# Fitting an antibody to the strands and loops of a beta helix

A protein surface rich in polar groups is already well served by water, so a binder has to replace the hydrogen bonds it displaces. This site, on a right-handed beta helix domain-containing protein from unclassified Methylococcaceae, mixes asparagines, exposed backbone and charges of both signs with a tryptophan and a nonpolar stretch of loop. Each calls for a different partner.

The target sequence: MYELTVSGDIEIYGYEIAIDDLKGINVQDSYIGRNLIVESNAVRNINLAYNQVGKNIIVKRNDTIASMWVEGNTAGNRVVCKGNIPVPTNNKANFAPKGVEGQCADLI

The starting antibody Fv: VH: QVQLVQSGAEVKKPGASVKVSCKASGYTFTDSSIHWVRQAPGQGLEWMGRIEPDEGRTKYAPRLQDRVTMTRDTSTSTVYMELSSLRSEDTAVYYCAREYKRKIDYWGQGTTVTVSS VL: DVVMTQSPLSLPVTLGQPASISCKSSQSLVDFNGVTYLNWFQQRPGQSPRRLIYEASKRSSGVPDRFSGSGSGTDFTLKISRVEAEDVGVYYCMQNLLVPFTFGQGTRLEIK

Computed backbone of the complex, before any changes:
């Protein structure tokens, strides 16, 4: 997903599904009016980068064999990362006025 | 001030199991994965797997996945690596190491495991 | 698995002279967001490994600037501009793009 504008939530659930995308899950440069929720996925990569999210970014119980990126996002409330393997990483800070928490606490 | 302190040397017979501990301090234990890497005498480094300590999720090297188990105790900030059905080729120094932001940055002192008849 | 191949495996060097170690991977180590997942470790005699270089060319904190890493894709080089006595040890490249993470065979650096 690239340069999207969504007024509501985006929820990405599932594992084993990287059917035609060996790169996995990519949500980049997007505006999401409410929450971005990425949970229980087993894919090659996860990249959540440079998004403007109206409420929360929630990244839980994902499993990748390569990389997991949560970087450069602005959330209106929180960024919460828990139970992911590998632990998410960044080169650019995330911002959330109510906190960047869990595995992502140091991605600020 | 990050520190990983491992349990002491072990001598085992073939077919036994060994459980090595790695106690972490100086950082928030649940925010970083712990890797296990071993080194046979005079040989290179072999990655064995990693554990995410918050929920105990693991990923193992396929070569070892049927014999290795990694666990943790969040109350003591300690990870464990158990290797079963030991063989002489499992004789090695076993290291735990912390991953922070994609980087394996701090290593334990190593635990020598000797498997001999 | 990604195969990592180092050369040379043994590297005798005169103090104060440069040293160069090659590492080749069986597949590209660049992720889709442009990050290169190649690391260099140093293991001094009797010690745990120490990371020198990450992302192919970035020095870890506290690593002297005589160490430099370069390369992209599948071909990588670690250089020491002037070898010092404390540089004796074994050097490993490692990829952390894909599990299982894999190391090169190691290059033993010795003073002539």
């Amino acid at each position: 997903m690239y340069e999207l504008t969504v007024s509501g939530d985006i929820e990405i659930y599932g594992y084993e599904i990287a059917i035609d995308d060996l790169k996995g899950i990519n949500v980049q440069d997007s505006y999401i009016g409410r929450n971005l929720i990425v949970e229980s996925n087993a894919v090659r990569n996860i990249n959540l980068a440079y998004n403007q999210v109206g409420k929360n970014i929630i990244v839980k119980r994902n499993d990748t064999i390569a990389s997991m990126w949560v970087e450069g996002n602005t959330a209106g409330n929180r960024v919460v990362c828990k139970g992911n393997i590998p632990v998410p990483t960044n080169n650019k800070a995330n911002f959330a006025p109510k906190g960047v928490e869990g595995q992502c606490a140091d991605l600020i | 001030q990050v520190q990983l302190v491992q349990s002491g040397a072990e001598v085992k017979k073939p077919g036994a199991s060994v459980k090595v501990s790695c106690k972490a301090s100086g950082y928030t234990f649940t925010d970083s994965s712990i890797h296990w890497v071993r080194q046979a005498p005079g040989q290179g480094l072999e990655w064995m797997g990693r554990i995410e300590p918050d929920e105990g999720r693991t990923k193992y090297a396929p070569r070892l996945q049927d014999r290795v188990t990694m666990t943790r105790d969040t109350s003591t900030s300690t990870v464990y690596m158990e290797l079963s059905s030991l063989r002489s080729e499992d004789t090695a120094v076993y290291y735990c190491a912390r991953e922070y932001k994609r980087k394996i940055d701090y290593w334990g002192q190593g635990t020598t495991v000797t498997v001999s008849s | 698995d990604v195969v990592m191949t180092q050369s040379p495996l043994s590297l005798p060097v005169t103090l104060g002279q440069p040293a160069s170690i090659s590492c080749k991977s069986s597949q590209s180590l660049v992720d889709f967001n442009g990050v290169t997942y190649l690391n260099w470790f140093q293991q001094r005699p009797g010690q745990s490994p120490r990371r020198l270089i990450y992302e192919a060319s970035k020095r870890s904190s506290g690593v002297p600037d005589r160490f430099s890493g370069s390369g992209s894709g599948t071909d990588f080089t670690l250089k020491i501009s002037r070898v010092e006595a404390e540089d004796v040890g074994v050097y490993y490249c490692m990829q952390n793009l894909l599990v299982p993470f894999t190391f090169g065979q190691g290059t033993r650096l010795e003073i002539k």

Antibody residues carry HC for the heavy chain or LC for the light chain, numbered sequentially along each chain rather than by an antibody scheme. Residues without a prefix belong to the target. All structures and binding outcomes here were computed, and none was measured.

## The heavy chain and the target's loops

The first mutant combined HC lysine 101 to asparagine with LC leucine 98 to valine, and it scored far below the starting design. The lysine had hydrogen-bonded to the backbone of Asp106 and rested against Leu107, while the leucine lay against Arg44, Ile65 and Ala66. Both replacements were shorter and may have lacked the reach, but the mutant could not be placed reliably on the target.

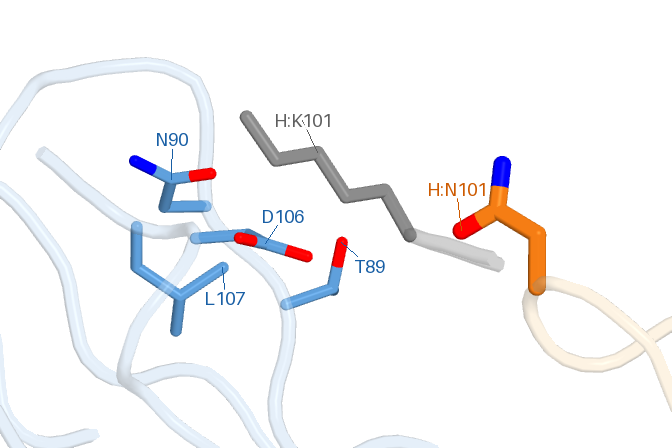
HC lysine 101 to asparagine near Asp106 and Leu107, with the old side chain gray, the new one orange and target residues blue. Dashes in these pictures mark polar contacts in a single prediction; some don't hold up in repeat predictions, and the text doesn't count them.

Changing HC threonine 58 to lysine left predicted binding about the same, and the mutation was not kept. Either side chain only grazed Ile85, and the added positive charge found no partner on the target.

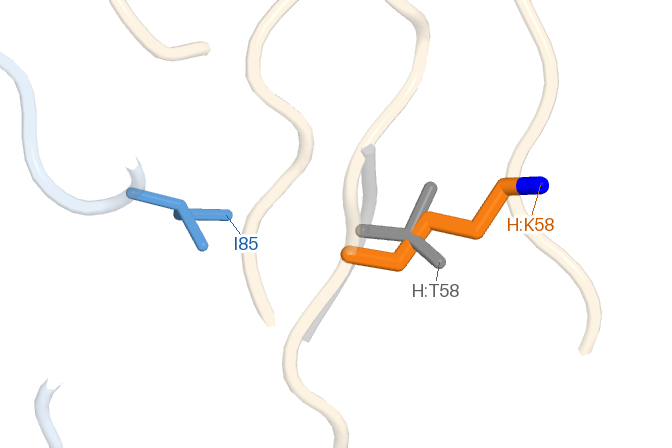
HC threonine 58 to lysine, beside Ile85.

HC serine 33 to tyrosine made a far poorer predicted binder. The serine had made slight contact with Val87, and no dependable structure emerged for the mutant complex. A large aromatic ring may simply have needed more room than the position offered.

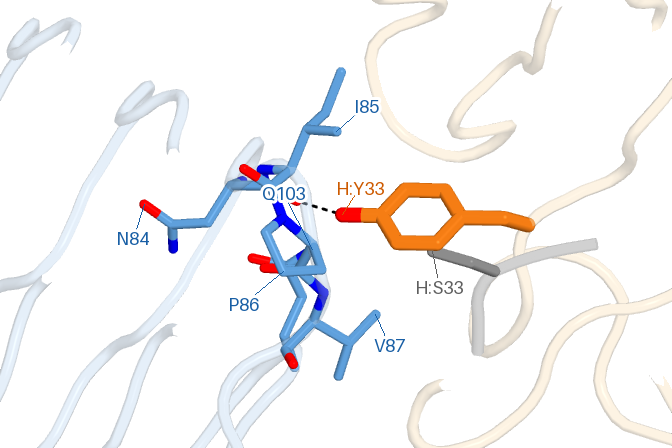
HC serine 33 to tyrosine, with Ile85, Pro86 and Val87.

With HC aspartate 54 to glutamine and LC glutamate 55 to phenylalanine, the modelled interface deteriorated sharply. The aspartate had formed a salt bridge with Lys82, whereas the glutamate only brushed Asn91. A neutral amide cannot replace that charge pairing, which offers one explanation, but the mutant's placement was uncertain and the phenylalanine could also have contributed.

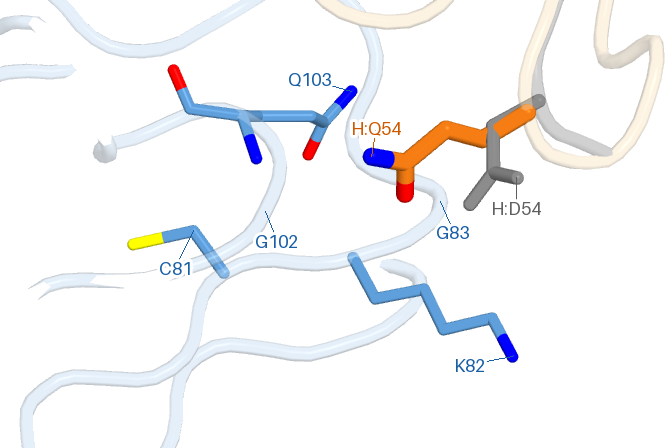
HC aspartate 54 to glutamine, near Lys82 and Gly83.

HC serine 32 to glutamine ranked higher than the start and became the best design so far. Like the serine, the glutamine lightly touched Val87, and it also just reached Asp106. Next door, HC Asp31 settled against Gln103 and no longer sat close to the negative charge of Asp106. The benefit may therefore have been indirect, through reduced repulsion between the acids.

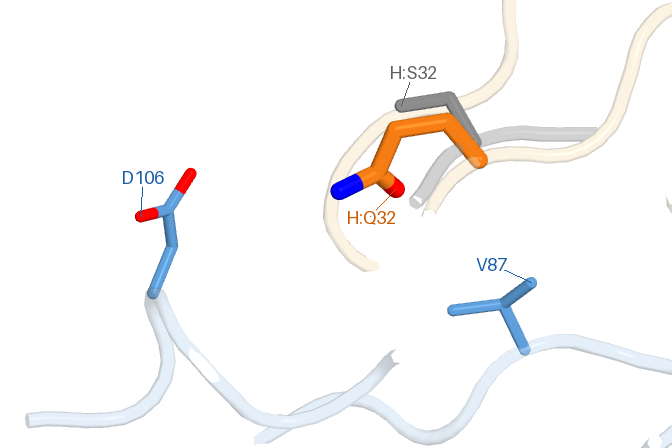
HC serine 32 to glutamine, with Val87 and Asp106.

## The light chain around Trp69

LC asparagine 33 to valine scored far below the best design so far. The asparagine had only skimmed Trp69, and the mutant had no trustworthy bound position. So slight an original contact did not explain so large a drop.

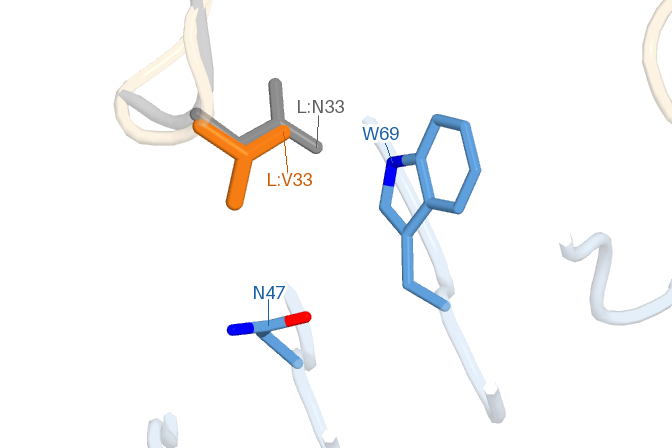
LC asparagine 33 to valine, near Asn47 and Trp69.

Pairing HC glutamate 99 to valine with LC aspartate 31 to tyrosine made predicted binding much weaker. The glutamate had sat at the fringe of Pro86 and Val87, and the aspartate had hydrogen-bonded to Ser67. Losing that bond, adding a bulky ring or removing the acids could each have mattered, but the complex was too uncertain to say which.

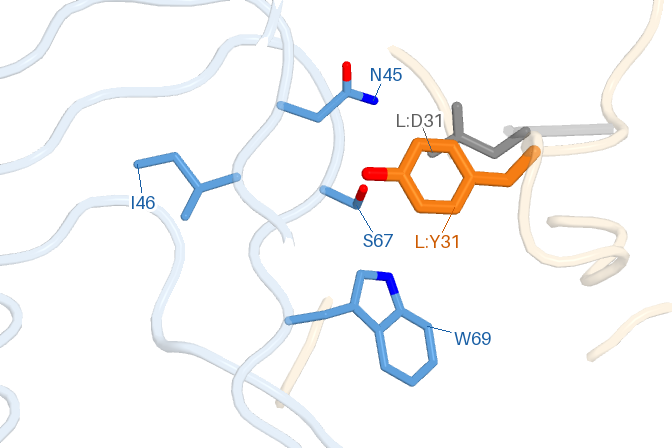
LC aspartate 31 to tyrosine, overlaid on the earlier design's pose, with Asn45, Ser67 and Trp69.

LC asparagine 33 to lysine improved the modelled interface and was carried forward alongside HC Gln32. Where the asparagine had scarcely met Trp69, the lysine lay against it, hydrogen-bonded to Asn47 and formed a salt bridge with Glu71. Lysine's hydrocarbon stem suits an aromatic ring, and its charged tip suits the polar groups beyond. These gains apparently outweighed the loss of the bond between LC Asp31 and Ser67.

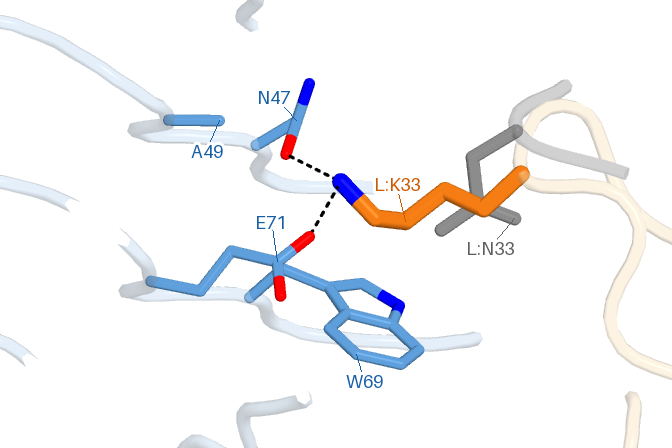
LC asparagine 33 to lysine, with Asn47, Trp69 and Glu71.

## Across the site, from Ile85 to Asp106 and Glu71

HC threonine 58 to alanine scored about level with the best design so far, and threonine stayed. Contact with Ile85 remained marginal. Nearby, HC Arg57 gained a salt bridge with Asp63 while hydrogen bonds to the target's backbone were lost, suggesting a roughly even trade.

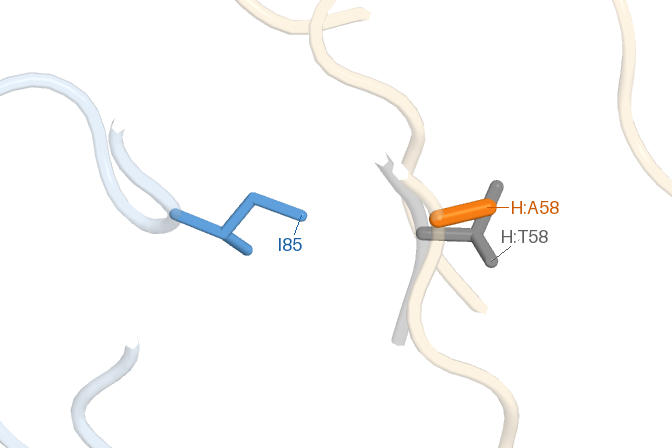
HC threonine 58 to alanine, beside Ile85.

The mutant carrying HC lysine 101 to serine and LC leucine 98 to arginine ranked far lower. Serine gave up the lysine's hold on Asp106 and Leu107 and only grazed Thr89. Arginine lost the leucine's packing against Ile65 and Ala66 and brought a positive charge close to Arg44. Both changes looked unfavorable, though their separate costs were unknown.

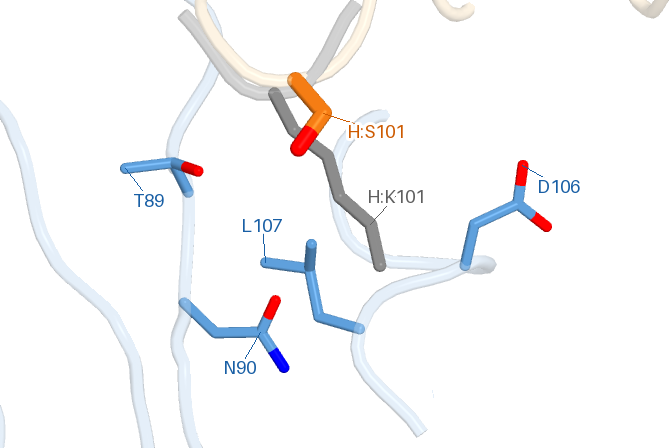
HC lysine 101 to serine, with Thr89, Asp106 and Leu107.

Together, HC aspartate 31 to histidine and HC tyrosine 100 to lysine left the ranking essentially unchanged, and neither was kept. The aspartate had rested against Gly102 and Gln103, whereas the histidine contacted Gly102 and bonded to its backbone. The lysine replaced tyrosine's hydrogen bond to Asp106 with a salt bridge. HC Gln32 also gained a bond to Asp106, but HC Lys101 lost its bond to that residue's backbone, so the changes may have cancelled.

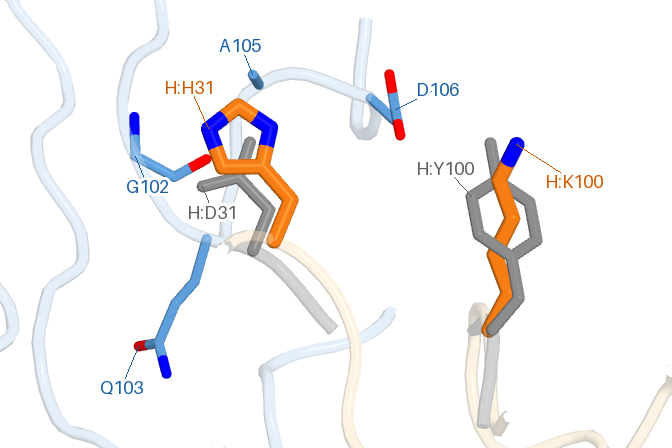
HC aspartate 31 to histidine and HC tyrosine 100 to lysine, with Gly102, Gln103 and Asp106.

LC lysine 33 to arginine gave a poorer predicted binder. Arginine kept the same kinds of contact with Asn47, Trp69 and Glu71, so those did not explain the decline. Its broad, flat charged group may have fitted less comfortably than lysine's compact tip.

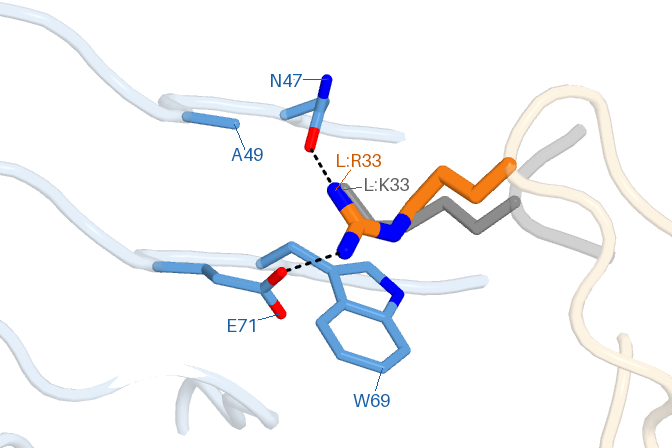
LC lysine 33 to arginine, with Asn47, Trp69 and Glu71.

After HC serine 33 to leucine, predicted binding was weaker. Leucine pressed against Pro86 and Val87, making more contact than serine had, but HC Arg50 lost its contact with Pro86 and its bond to the Thr64 backbone. Taken with the tyrosine mutant, this suggested that bulk at HC position 33 disturbed the surrounding fit.

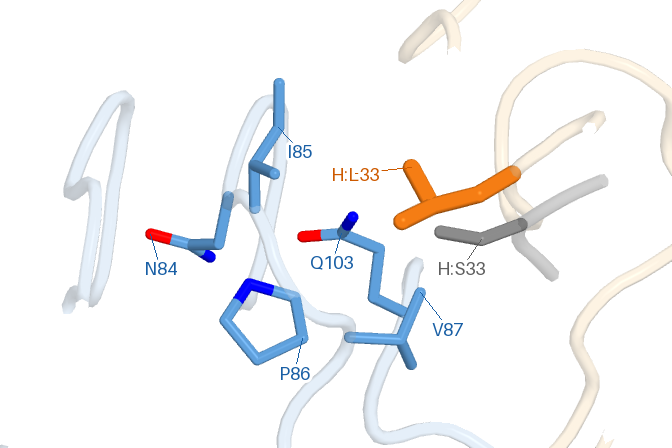
HC serine 33 to leucine, near Pro86 and Val87.

On its own, HC aspartate 31 to histidine ranked alongside the best design so far and was not adopted. It again exchanged contact with Gln103 for a hydrogen bond to the Gly102 backbone. Since the earlier pair had also been neutral, lysine at HC position 100 probably made little difference too.

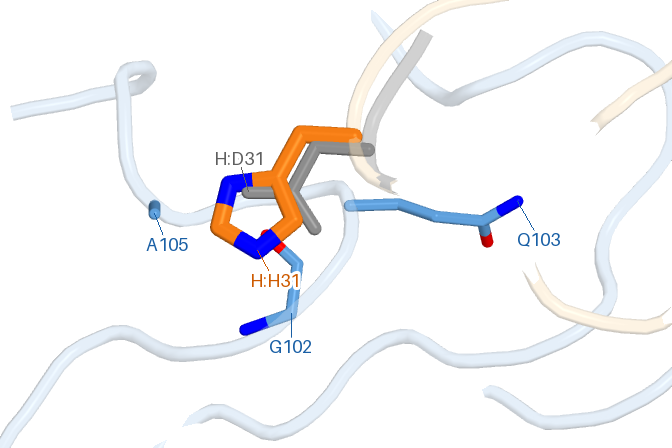
HC aspartate 31 to histidine, with Gly102, Gln103 and Ala105.

## The Ile85 to Val87 loop and its surroundings

HC arginine 50 to proline with HC threonine 58 to glutamine produced a better predicted binder, and both mutations were carried forward. The arginine had bonded to the Thr64 backbone and lain against Ile85 and Pro86. Proline only brushed Ile85, as did both the old and new residues at HC position 58.

The gains appeared elsewhere: HC Glu99 met Val87 and bonded to its backbone, and HC Arg57 formed a salt bridge with Asp63, although other backbone bonds were lost. Removing the long arginine may have let the loops settle differently. Earlier changes at HC position 58 had been neutral, but neither of these mutations was tested alone, so the credit belonged to the pair.

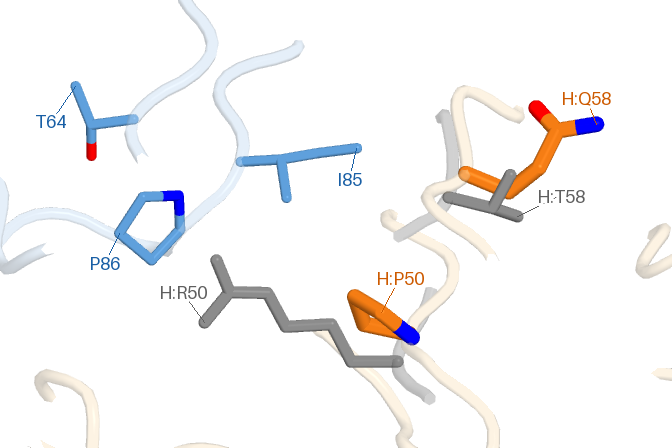
HC arginine 50 to proline and HC threonine 58 to glutamine, with Thr64, Ile85 and Pro86.

Combining HC aspartate 31 to serine with LC lysine 33 to tryptophan ranked lower than the best design so far. Serine bonded to the backbone of Gly102, where aspartate had simply rested. Tryptophan kept the hydrogen bond to Asn47 and spread across Ala49, Tyr50, Trp69 and Glu71, but it could not form lysine's salt bridge. HC Glu99 also lost its hold on Val87. Broader packing apparently did not make up for these losses.

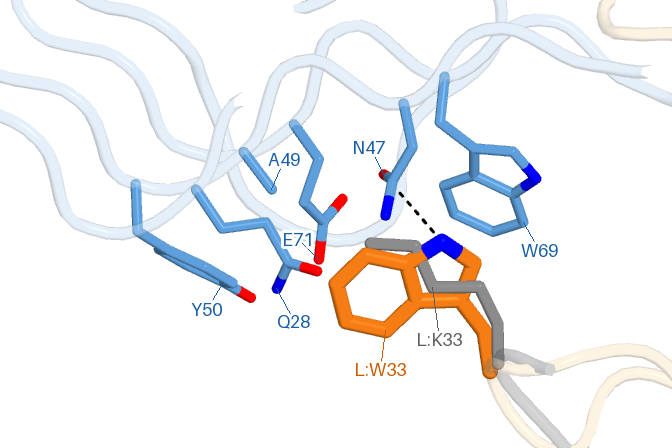
LC lysine 33 to tryptophan, with Asn47, Ala49, Tyr50, Trp69 and Glu71.

With HC arginine 102 to glutamine, predicted binding held steady, and arginine was retained. The arginine bonded to the Ile65 backbone and lay against Ala66, Ser67 and Pro86. Glutamine bonded instead to the backbones of Met68 and Val87 while touching Ser67, Pro86 and Thr89. This suggested that a neutral polar side chain could serve as well as a charged one.

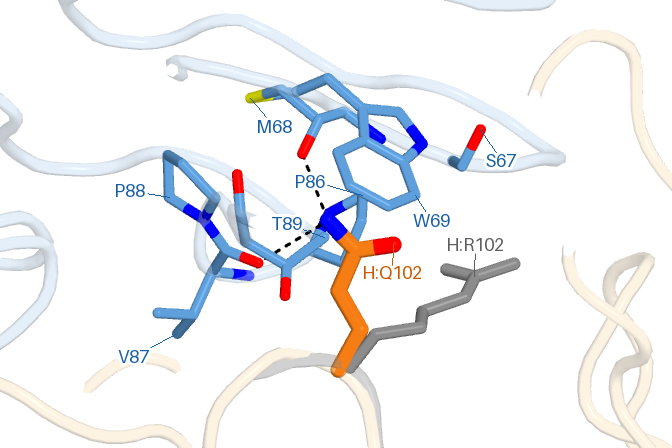
HC arginine 102 to glutamine, with Ser67, Met68, Pro86, Val87 and Thr89.

The mutant with HC arginine 57 to tryptophan and LC tyrosine 37 to threonine scored below the best design so far. Tryptophan lay against Arg61 and Gly83 but lacked arginine's salt bridge with Asp63 and its bond to the Gly83 backbone. Threonine lost tyrosine's packing and hydrogen bond at Ser67 and found no lasting partner. HC Lys59 took up a salt bridge with Asp63, seemingly too little to compensate.

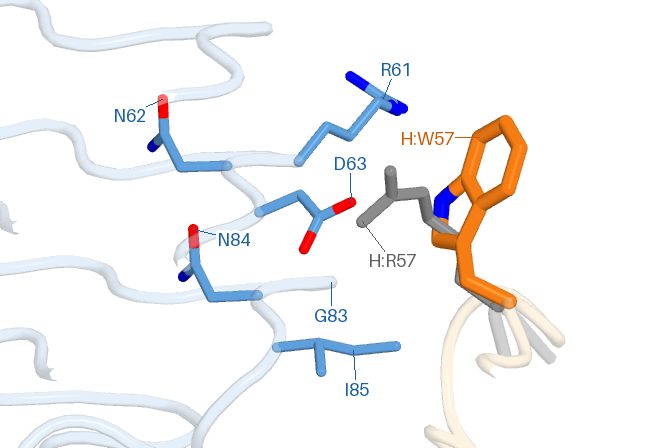
HC arginine 57 to tryptophan, with Arg61, Asp63 and Gly83.

## The whole interface

The best design overall carried HC serine 32 to glutamine, HC arginine 50 to proline, HC threonine 58 to glutamine and LC asparagine 33 to lysine. It ranked far higher than the start.

Its sequence: VH: QVQLVQSGAEVKKPGASVKVSCKASGYTFTDQSIHWVRQAPGQGLEWMGPIEPDEGRQKYAPRLQDRVTMTRDTSTSTVYMELSSLRSEDTAVYYCAREYKRKIDYWGQGTTVTVSS VL: DVVMTQSPLSLPVTLGQPASISCKSSQSLVDFKGVTYLNWFQQRPGQSPRRLIYEASKRSSGVPDRFSGSGSGTDFTLKISRVEAEDVGVYYCMQNLLVPFTFGQGTRLEIK

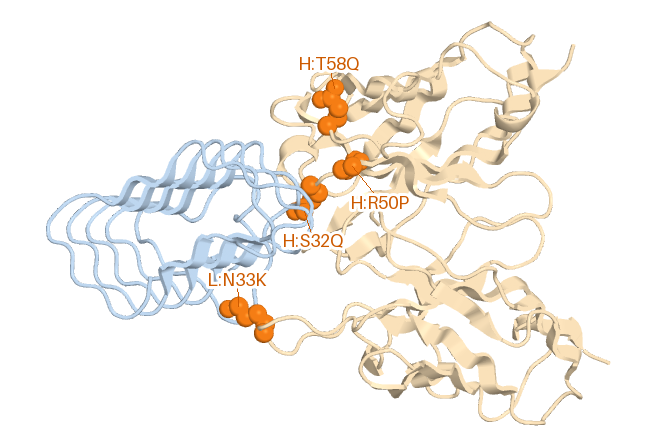
The final complex, with the target pale blue, the antibody pale orange and side chains that differ from the start as orange spheres.

On the target's strands, the predictions favored lysine at LC position 33, where a slender, positive side chain could lie along Trp69 and reach Asn47 and Glu71. LC Phe32 and LC Val35 added nonpolar cover for Trp69. In the adjoining loop, LC Tyr37 bonded to Ser67, while LC Leu98 and LC Val99 lay against Ile65.

On the heavy chain, the favored design matched charges: HC Asp54 with Lys82, HC Glu55 with Arg61 and HC Arg57 with Asp63. HC Glu99 bonded to the Val87 backbone, and the long HC Lys101 reached Thr89, Asn90 and Leu107. Support for these residues came from modelled contacts and, for most, paired mutations, so their individual importance remained uncertain. The predictions also favored glutamine at HC position 32, a small serine at HC position 33, and HC Pro50 together with HC Gln58. HC positions 31, 58, 100 and 102 tolerated other polar side chains.

The predictions argued against bulk at HC position 33, against valine or arginine in place of LC Lys33 and, more tentatively, against a positive charge beside Arg44 or trading a salt bridge for a large aromatic ring. Overall, they favored side chains with suitable reach and charge over those that merely covered more surface.